The target is bis(5'-nucleosyl)-tetraphosphatase (asymmetrical) from Clostridiaceae, possibly a single domain of it: MGIQFGQEREKSYGAVIINEKKEFLLIRHKNGGHWDFPKGHKEAGESSKETALREVLEETGLTVRLIEGFKEKSRYSPKPGVEKTVTFYLGFSMGEVQIQEEEILDFEYLTYDEAKARITFKESKSIIASAKQFIDTYLQSNED

The starting binder is a nanobody (VHH): EVQLVESGGGLVQAGGSLRLSCVASGILLSKVIMAWYRQPPGNERDWVATIYRSILKYADSVKGRFTVSRDNAKNTLYLQMNSLEPEDTATYYCWDVNRDIWGQGTLVTVSS

Computed backbone of the complex, before any changes:
Amino acid sequence: MGIQFGQEREKSYGAVIINEKKEFLLIRHKNGGHWDFPKGHKEAGESSKETALREVLEETGLTVRLIEGFKEKSRYSPKPGVEKTVTFYLGFSMGEVQIQEEEILDFEYLTYDEAKARITFKESKSIIASAKQFIDTYLQSNED
Amino acid sequence: EVQLVESGGGLVQAGGSLRLSCVASGILLSKVIMAWYRQPPGNERDWVATIYRSILKYADSVKGRFTVSRDNAKNTLYLQMNSLEPEDTATYYCWDVNRDIWGQGTLVTVSS
Repeated sequence: MGIQFGQEREKSYGAVIINEKKEFLLIRHKNGGHWDFPKGHKEAGESSKETALREVLEETGLTVRLIEGFKEKSRYSPKPGVEKTVTFYLGFSMGEVQIQEEEILDFEYLTYDEAKARITFKESKSIIASAKQFIDTYLQSNED
Repeated sequence: EVQLVESGGGLVQAGGSLRLSCVASGILLSKVIMAWYRQPPGNERDWVATIYRSILKYADSVKGRFTVSRDNAKNTLYLQMNSLEPEDTATYYCWDVNRDIWGQGTLVTVSS
């Protein structure tokens, strides 16, 4: 007796990235022209955090100091028969942006409102909203 | 537990070369994102280069002159600096990005 699932599951890991001005980094993928966060698939021997940091480095040239306490997931179907879950961390960027031109068309640091409007997919709009709330709470705690 | 120790700094004339080393303990350099930063006297730390597995990224100011490499058997990260200029004068640090751990730094002085 065979068990066949009609749904393929895909997992990716990435990060919401902010700079010292609290602007959010978005990248535009060549495939489809979508504006989103950097993300990608895990490689052998990596943890979820290591994957996120590597994908950011690979696609944008940046390193990221992750902020503890933020880990959010989006879930969607990119095509029939596939369910994709993306886990996002949050961190401050360090270094100079050097996009991976083979796969990335463009990048921009944007205010929250601009970034939310620019993001292509509603699931990533939900992610940036969670990140904004978290950052505002984080900054409020540090003002004391 | 995790320790990074830079060495190889010193005084060198403009146009010269120098190789810095960063010896790691408590981690495997092959499995973490590592970076070189430098801090010129009286200034902020500036990014120099990043290495992870086969991914290498360099600041525009050092491209073509500096090369990062790693010796996994010695668990040592290297920064080869060629065609040095007085503006390269700085304390150079290696950084374990994943753990946010810095070495103590090694001073490079480039005289004109």

Residues are numbered sequentially along each chain, without an antibody numbering scheme. The target site combines a helical stretch (Glu50, Leu53, Arg54, Leu57, Glu58) with loop residues Glu43, Glu46, Gly61, Thr63 to Arg65, Met94 to Glu96, and Gln98. The starting binder meets it with all three CDR loops and part of the framework.

Every structure and outcome here comes from a computational prediction, and nothing is measured in the lab. Each step mutates the baseline, meaning the best design so far.

## Step 1: positions 58 and 100

Given tyrosine 58 to arginine in CDR2 and aspartate 100 to glycine in CDR3, the model expects improved binding. Binder residue 58 keeps its hydrogen bond to target Gln98, a backbone interaction that survives the side-chain swap. Gly100 gives up the salt bridge to target Arg65, while binder Lys57 gains contact with target Leu57. These contacts do not clearly explain the gain. Both mutations enter the baseline.

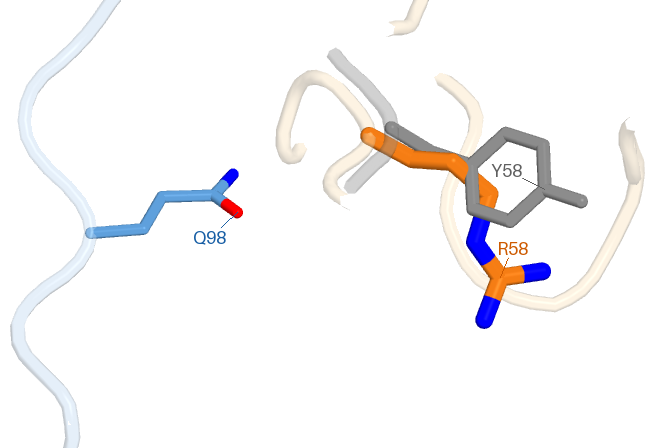
Tyrosine 58 to arginine beside target Gln98, with the old side chain in gray, the new one in orange and the target in blue. Dashes in these pictures mark polar contacts in a single prediction; the text counts only contacts that most of the models share.

## Step 2: positions 52 and 55

The variant with tyrosine 52 to arginine and isoleucine 55 to asparagine, both in CDR2, is predicted to bind much more weakly than the baseline. The model cannot place it reliably. In the baseline, both residues lie against target Arg54, and Ile55 also covers target Leu57 and Glu58. A positive charge beside Arg54 or a polar group over the leucine could be responsible. Neither mutation is kept.

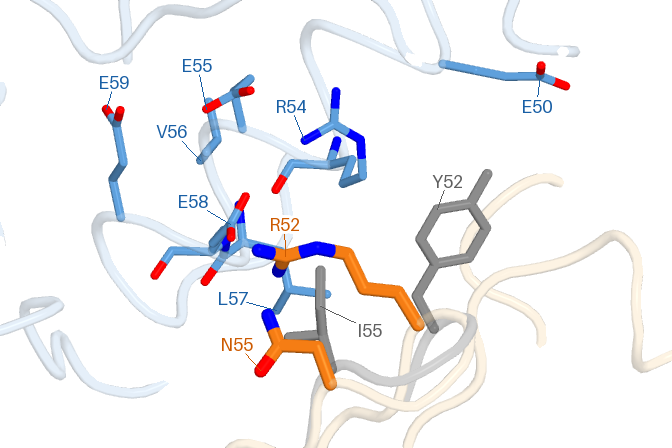
Tyrosine 52 to arginine and isoleucine 55 to asparagine, laid onto the earlier pose near target Arg54, Leu57 and Glu58.

## Step 3: position 100

Carrying glycine 100 to aspartate, the nanobody is predicted to be a stronger binder than the baseline. The restored carboxylate rests against target Arg65 and forms a salt bridge, which glycine cannot do. This new baseline differs from the start only by Arg58. That suggests the arginine supplies the gain in step 1, while the glycine is a cost.

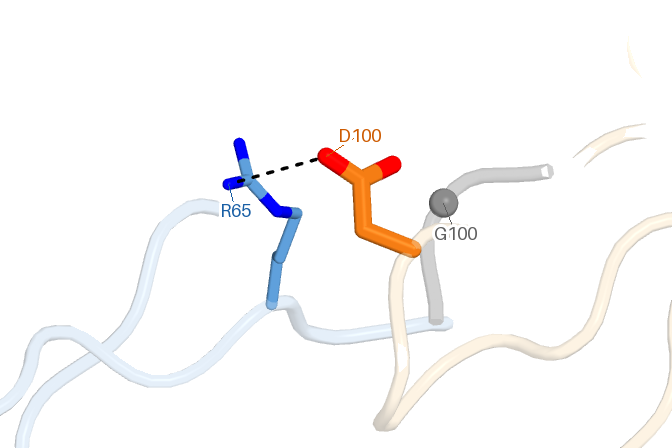
Glycine 100 to aspartate beside target Arg65.

## Step 4: positions 52 and 55

With tyrosine 52 to valine and isoleucine 55 to leucine included, the binder is expected to fall far short of the baseline. No dependable complex emerges. Baseline Tyr52 hydrogen-bonds to target Glu46 and lies along target Arg54, and Ile55 fits against the helix. Valine may be too short for the first role, or leucine may branch awkwardly for the second. The pair is dropped.

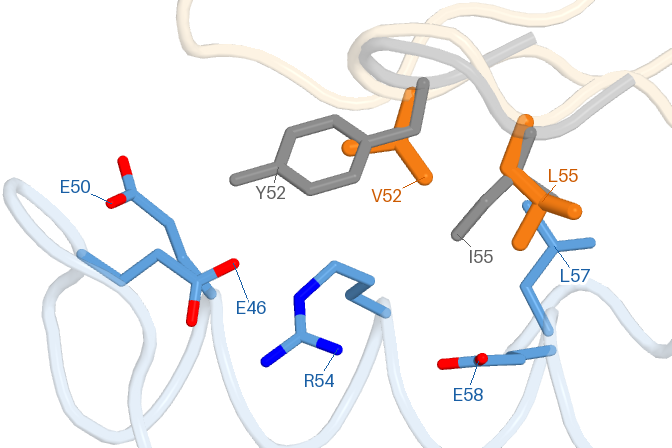
Tyrosine 52 to valine and isoleucine 55 to leucine, with target Glu46, Glu50, Arg54, Leu57 and Glu58.

## Step 5: positions 31 and 53

Given lysine 31 to arginine in CDR1 and arginine 53 to tyrosine in CDR2, the model expects diminished binding. Residue 31 only grazes target Glu50 in either form. Binder Arg53, however, forms salt bridges with target Glu43 and Glu46 and a hydrogen bond to the backbone of target Ala44, whereas tyrosine merely brushes Glu46. Losing the positive charge at this acidic loop is the likelier cause, though it is not tested alone. The baseline stands.

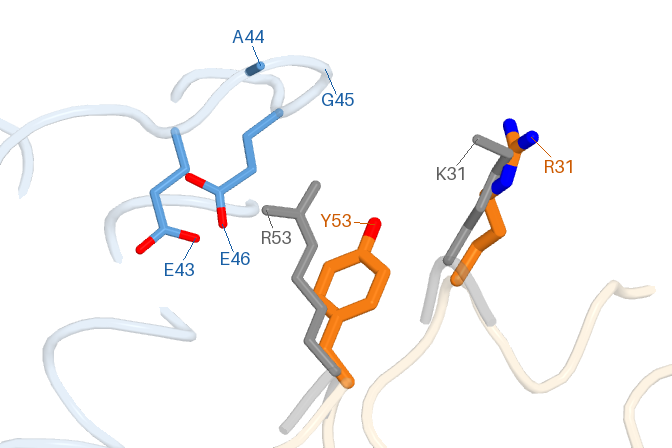
Lysine 31 to arginine and arginine 53 to tyrosine, with the target loop from Glu43 to Glu46.

## Step 6: position 100

The aspartate 100 to serine variant is predicted to show weaker binding than the baseline. Serine is short and neutral, so the salt bridge with target Arg65 gives way to a marginal contact. Polarity alone appears to be a poor substitute for negative charge here, and Asp100 stays.

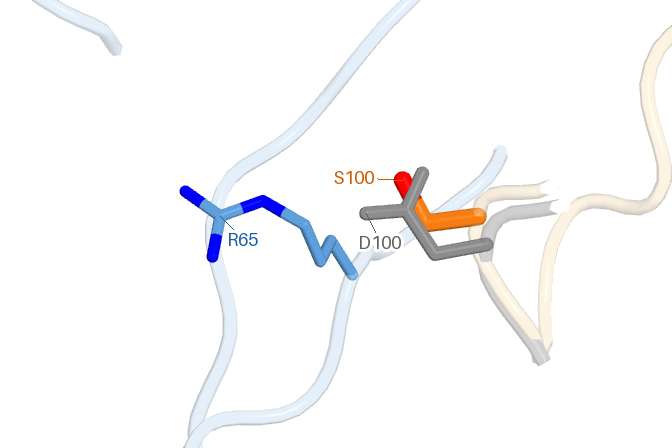
Aspartate 100 to serine beside target Arg65.

## Step 7: positions 31 and 59

Carrying lysine 31 to leucine in CDR1 and alanine 59 to aspartate in CDR2, the nanobody is modelled as a far weaker binder than the baseline. Its position on the target becomes uncertain. Both original residues sit at the fringe, Lys31 by target Glu50 and Ala59 by target Glu96 and Gln98. Aspartate could repel Glu96, and leucine removes a positive charge near Glu50, but the effects cannot be separated. Both are discarded.

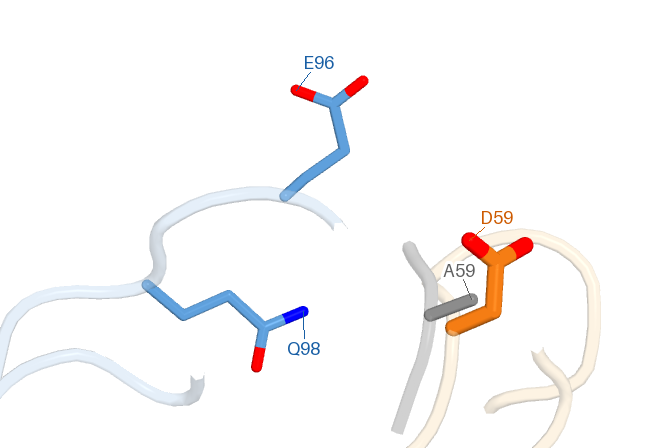
Alanine 59 to aspartate near target Glu96 and Gln98.

## Step 8: position 55

With isoleucine 55 to methionine included, the binder is expected to outbind the baseline. Methionine keeps contact with target Leu57 and Glu58 but leaves Arg54. Elsewhere, binder Ile33 picks up target Leu57, and binder Tyr37 meets target Met94 and hydrogen-bonds to the Gly95 backbone. Binder Arg53 lets go of target Ala44 and Glu46. The flexible, unbranched side chain may allow the nanobody to settle differently. Met55 is carried forward.

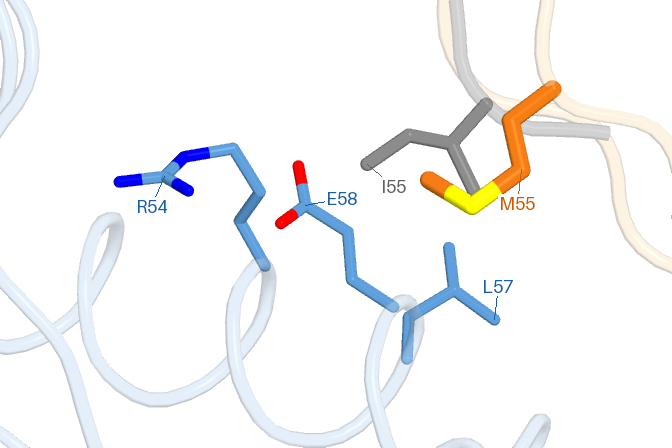
Isoleucine 55 to methionine, with target Arg54, Leu57 and Glu58.

## Step 9: position 52

Given tyrosine 52 to phenylalanine, the model expects essentially unaltered binding. Either ring lies against target Arg54, so the hydroxyl appears dispensable in this background. Binder Glu44 also ceases to sit near the like-charged target Glu20, with no evident benefit. The baseline retains Tyr52.

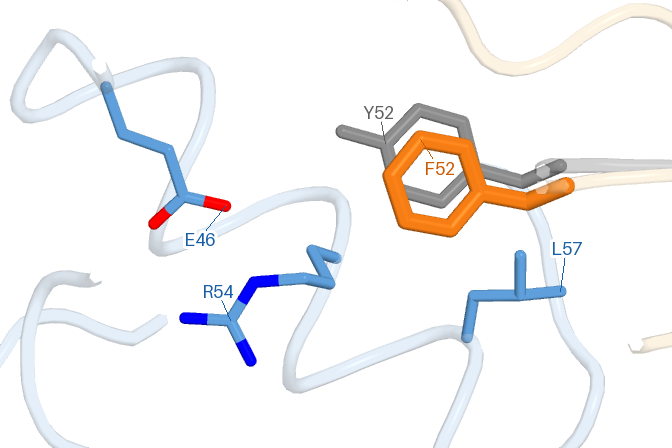
Tyrosine 52 to phenylalanine, with target Glu46, Arg54 and Leu57.

## Step 10: position 57

The variant with binder lysine 57 to leucine, in CDR2, is predicted to show weaker binding than the baseline. Both side chains rest on target Gly61, and binder Tyr52 even gains contact with the target's Leu57. The contacts do not explain the predicted decline, and the mutation is not adopted at this step.

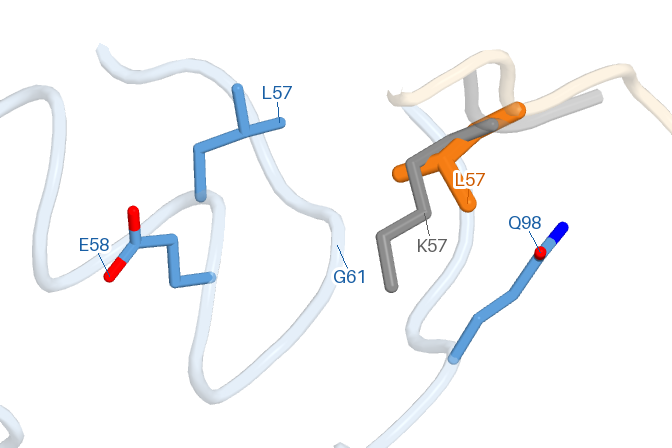
Binder lysine 57 to leucine, with target Leu57, Glu58, Gly61 and Gln98.

## Step 11: position 98

Carrying asparagine 98 to phenylalanine in CDR3, the nanobody is predicted to be a much stronger binder than the baseline. Asparagine hardly reaches target Glu50 and Leu53, while the ring packs against both. Binder Val97 now meets Leu53 too, and binder Tyr37 trades its hydrogen bond to target Gly95 for one to Thr63. Burying the hydrophobic leucine is a plausible source of the gain. Phe98 joins the baseline.

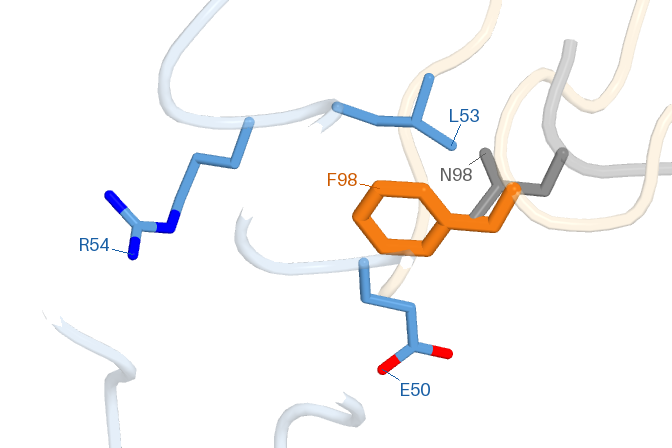
Asparagine 98 to phenylalanine, with target Glu50, Leu53 and Arg54.

## Step 12: position 33

With isoleucine 33 to valine included in CDR1, the binder is expected to underperform the baseline by a wide margin. Isoleucine spans target Leu53 and Leu57, but valine, one carbon smaller, reaches only Leu57. Binder Val97 also loses Leu53. A new hydrogen bond from binder Tyr52 to target Glu46 apparently cannot make up for the looser hydrophobic fit. Ile33 stays.

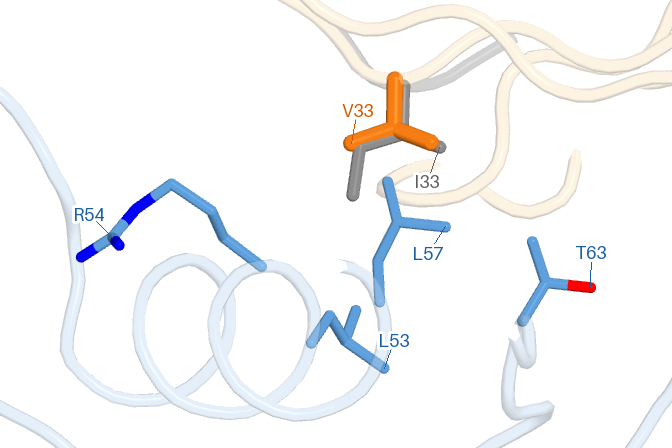
Isoleucine 33 to valine, with target Leu53, Arg54, Leu57 and Thr63.

## Step 13: position 95

Given tryptophan 95 to threonine in CDR3, the model expects greatly diminished binding. The broad indole covers target Thr63, Val64 and Arg65, whereas threonine makes no lasting contact. Binder Tyr37, Trp47 and Val97 also lose their links to target Thr63, Gln98 and Leu53, respectively, although binder Phe98 gains target Lys49. Tryptophan seems to support the surrounding interface as well as its own patch, and it is retained.

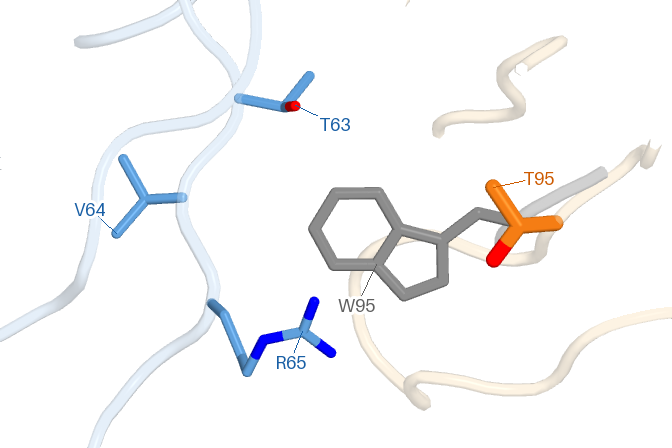
Tryptophan 95 to threonine, with target Thr63, Val64 and Arg65.

## Step 14: position 100

The aspartate 100 to serine variant, now made alongside Met55 and Phe98, is predicted to bind far more weakly than the baseline. The salt bridge to target Arg65 disappears, and binder Trp95 and Val97 lose target Thr63 and Leu53, respectively. The penalty exceeds that of step 6, perhaps because the charge pair now helps hold the rest of CDR3 in place. Asp100 remains.

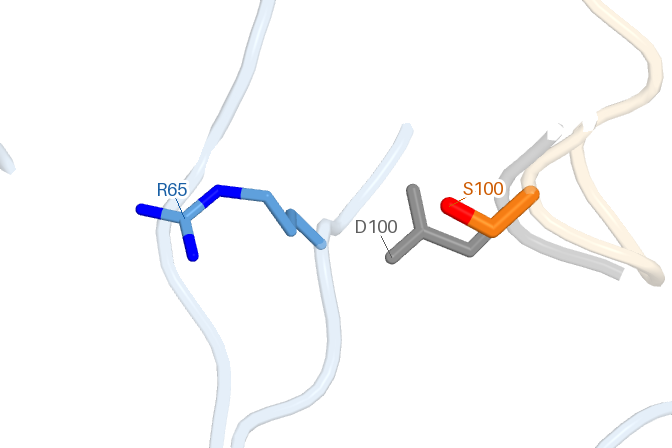
Aspartate 100 to serine, shown with target Arg65.

## Step 15: positions 57 and 58

Carrying lysine 57 to leucine and arginine 58 to tyrosine, the nanobody is modelled as a stronger binder than the baseline. Here binder Lys57 only skims target Gly61 and Gln98, while leucine sits against Gly61. Residue 58 keeps its backbone hydrogen bond to Gln98.

Leucine alone is unfavorable in step 10, and steps 1 and 3 together favor arginine over tyrosine. The benefit may therefore depend on the pairing or on mutations acquired since, and neither change can take sole credit. Both enter the baseline.

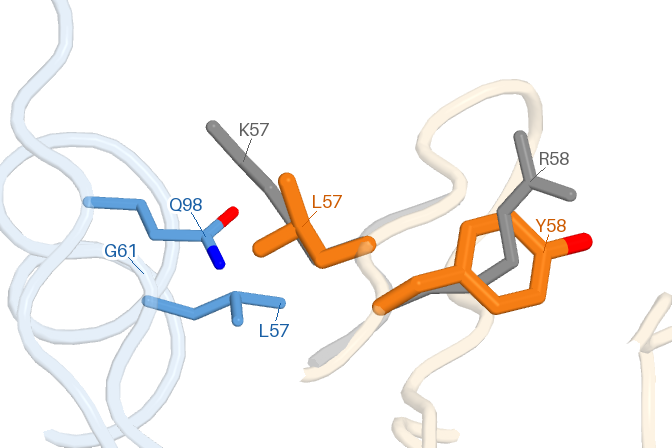
Binder lysine 57 to leucine and arginine 58 to tyrosine, with target Leu57, Gly61 and Gln98.

## Step 16: positions 59 and 97

With alanine 59 to leucine in CDR2 and valine 97 to glutamine in CDR3, the binder is expected to trail the baseline badly. Leu59 makes fuller contact with target Glu96, and Gln97 keeps target Leu53 and Thr63 while adding a hydrogen bond to the Val64 backbone. However, binder Trp47 loses target Gln98, and binder Asp60 loses its backbone hydrogen bond to Glu96. Extra bulk may displace the framework, or the amide may be costly to bury beside a leucine. Neither mutation is kept.

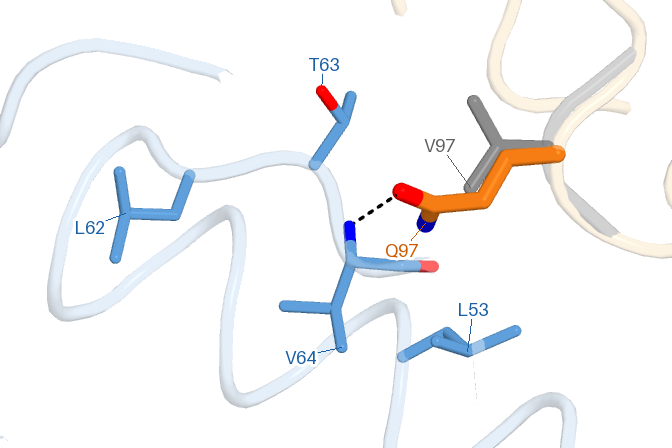
Valine 97 to glutamine, with target Leu53, Leu62, Thr63 and Val64.

## Step 17: positions 52 and 57

Given tyrosine 52 to tryptophan and binder leucine 57 to glutamate, the model expects sharply diminished binding. It finds no convincing arrangement of the complex. In the baseline, Tyr52 lies on target Arg54 and Leu57, and the binder's Leu57 on target Gly61. Tryptophan might crowd the helix, while glutamate adds negative charge against an already acidic site. Either could contribute, and the baseline is unchanged.

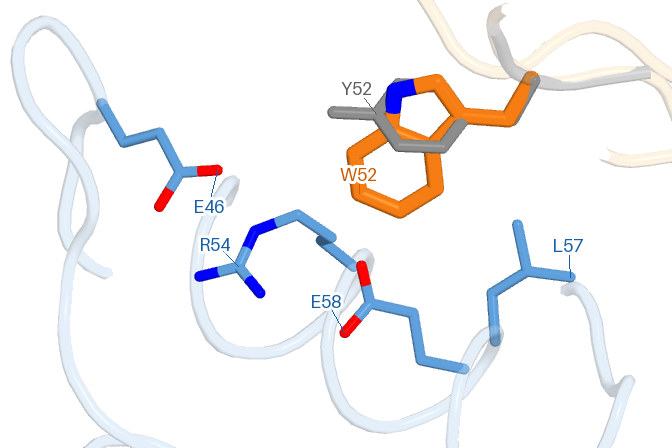
Tyrosine 52 to tryptophan, laid onto the earlier pose with target Glu46, Arg54, Leu57 and Glu58.

## Step 18: position 95

The tryptophan 95 to phenylalanine variant is predicted to show weaker binding than the baseline. The smaller ring keeps target Arg65 but no longer covers Thr63 and Val64. Binder Ile33, Trp47 and Asp100 also lose packing against target Leu53, Gln98 and Arg65, respectively. The decline is milder than with threonine, suggesting that a smaller aromatic fills part of the role. Trp95 stays.

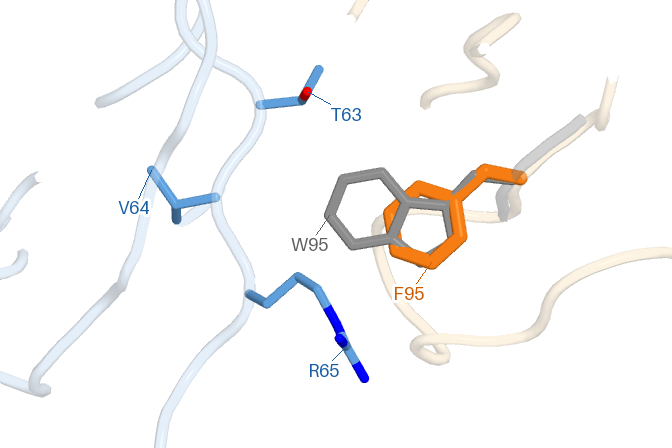
Tryptophan 95 to phenylalanine, with target Thr63, Val64 and Arg65.

## The resulting design

The best design overall is the one from step 15: EVQLVESGGGLVQAGGSLRLSCVASGILLSKVIMAWYRQPPGNERDWVATIYRSMLLYADSVKGRFTVSRDNAKNTLYLQMNSLEPEDTATYYCWDVFRDIWGQGTLVTVSS

It is predicted to bind far better than the start and carries isoleucine 55 to methionine, lysine 57 to leucine and asparagine 98 to phenylalanine. Positions 58 and 100 are back to their starting residues.

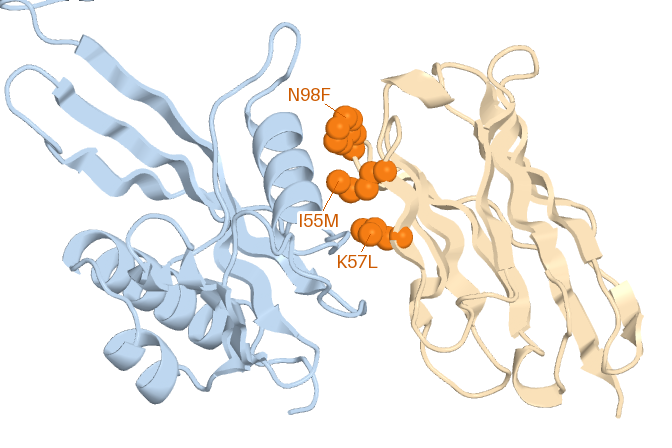
The final complex, with the target in pale blue, the binder in pale orange and the side chains that differ from the start as orange spheres.

## What this target wants

The predictions favor close hydrophobic cover of target Leu53 and Leu57, supplied by binder Ile33, Met55, Val97 and Phe98, with Thr50 and Tyr52 alongside. Phenylalanine is strongly preferred to asparagine at binder position 98, methionine to isoleucine more moderately at 55, and either tyrosine or phenylalanine serves at 52. At the target loop from Thr63 to Arg65, they favor the large ring of binder Trp95 and the negative charge of binder Asp100.

Around this core, binder Arg53 pairs with target Glu43, and framework residues Tyr37 and Trp47 cover the target's Met94 to Gln98 loop. Binder positions 57 and 58 are best judged together, since their preferences shift with context.

The predictions argue against shrinking binder residues 33 or 95 and against removing the charge at 100. Paired mutations give less certain warnings against non-aromatic or oversized residues at 52, loss of the positive charge at 53, polar residues at 55 or 97, acids at 57 or 59, and bulk at 59. An added hydrogen bond is no assurance of better predicted binding when existing packing is lost.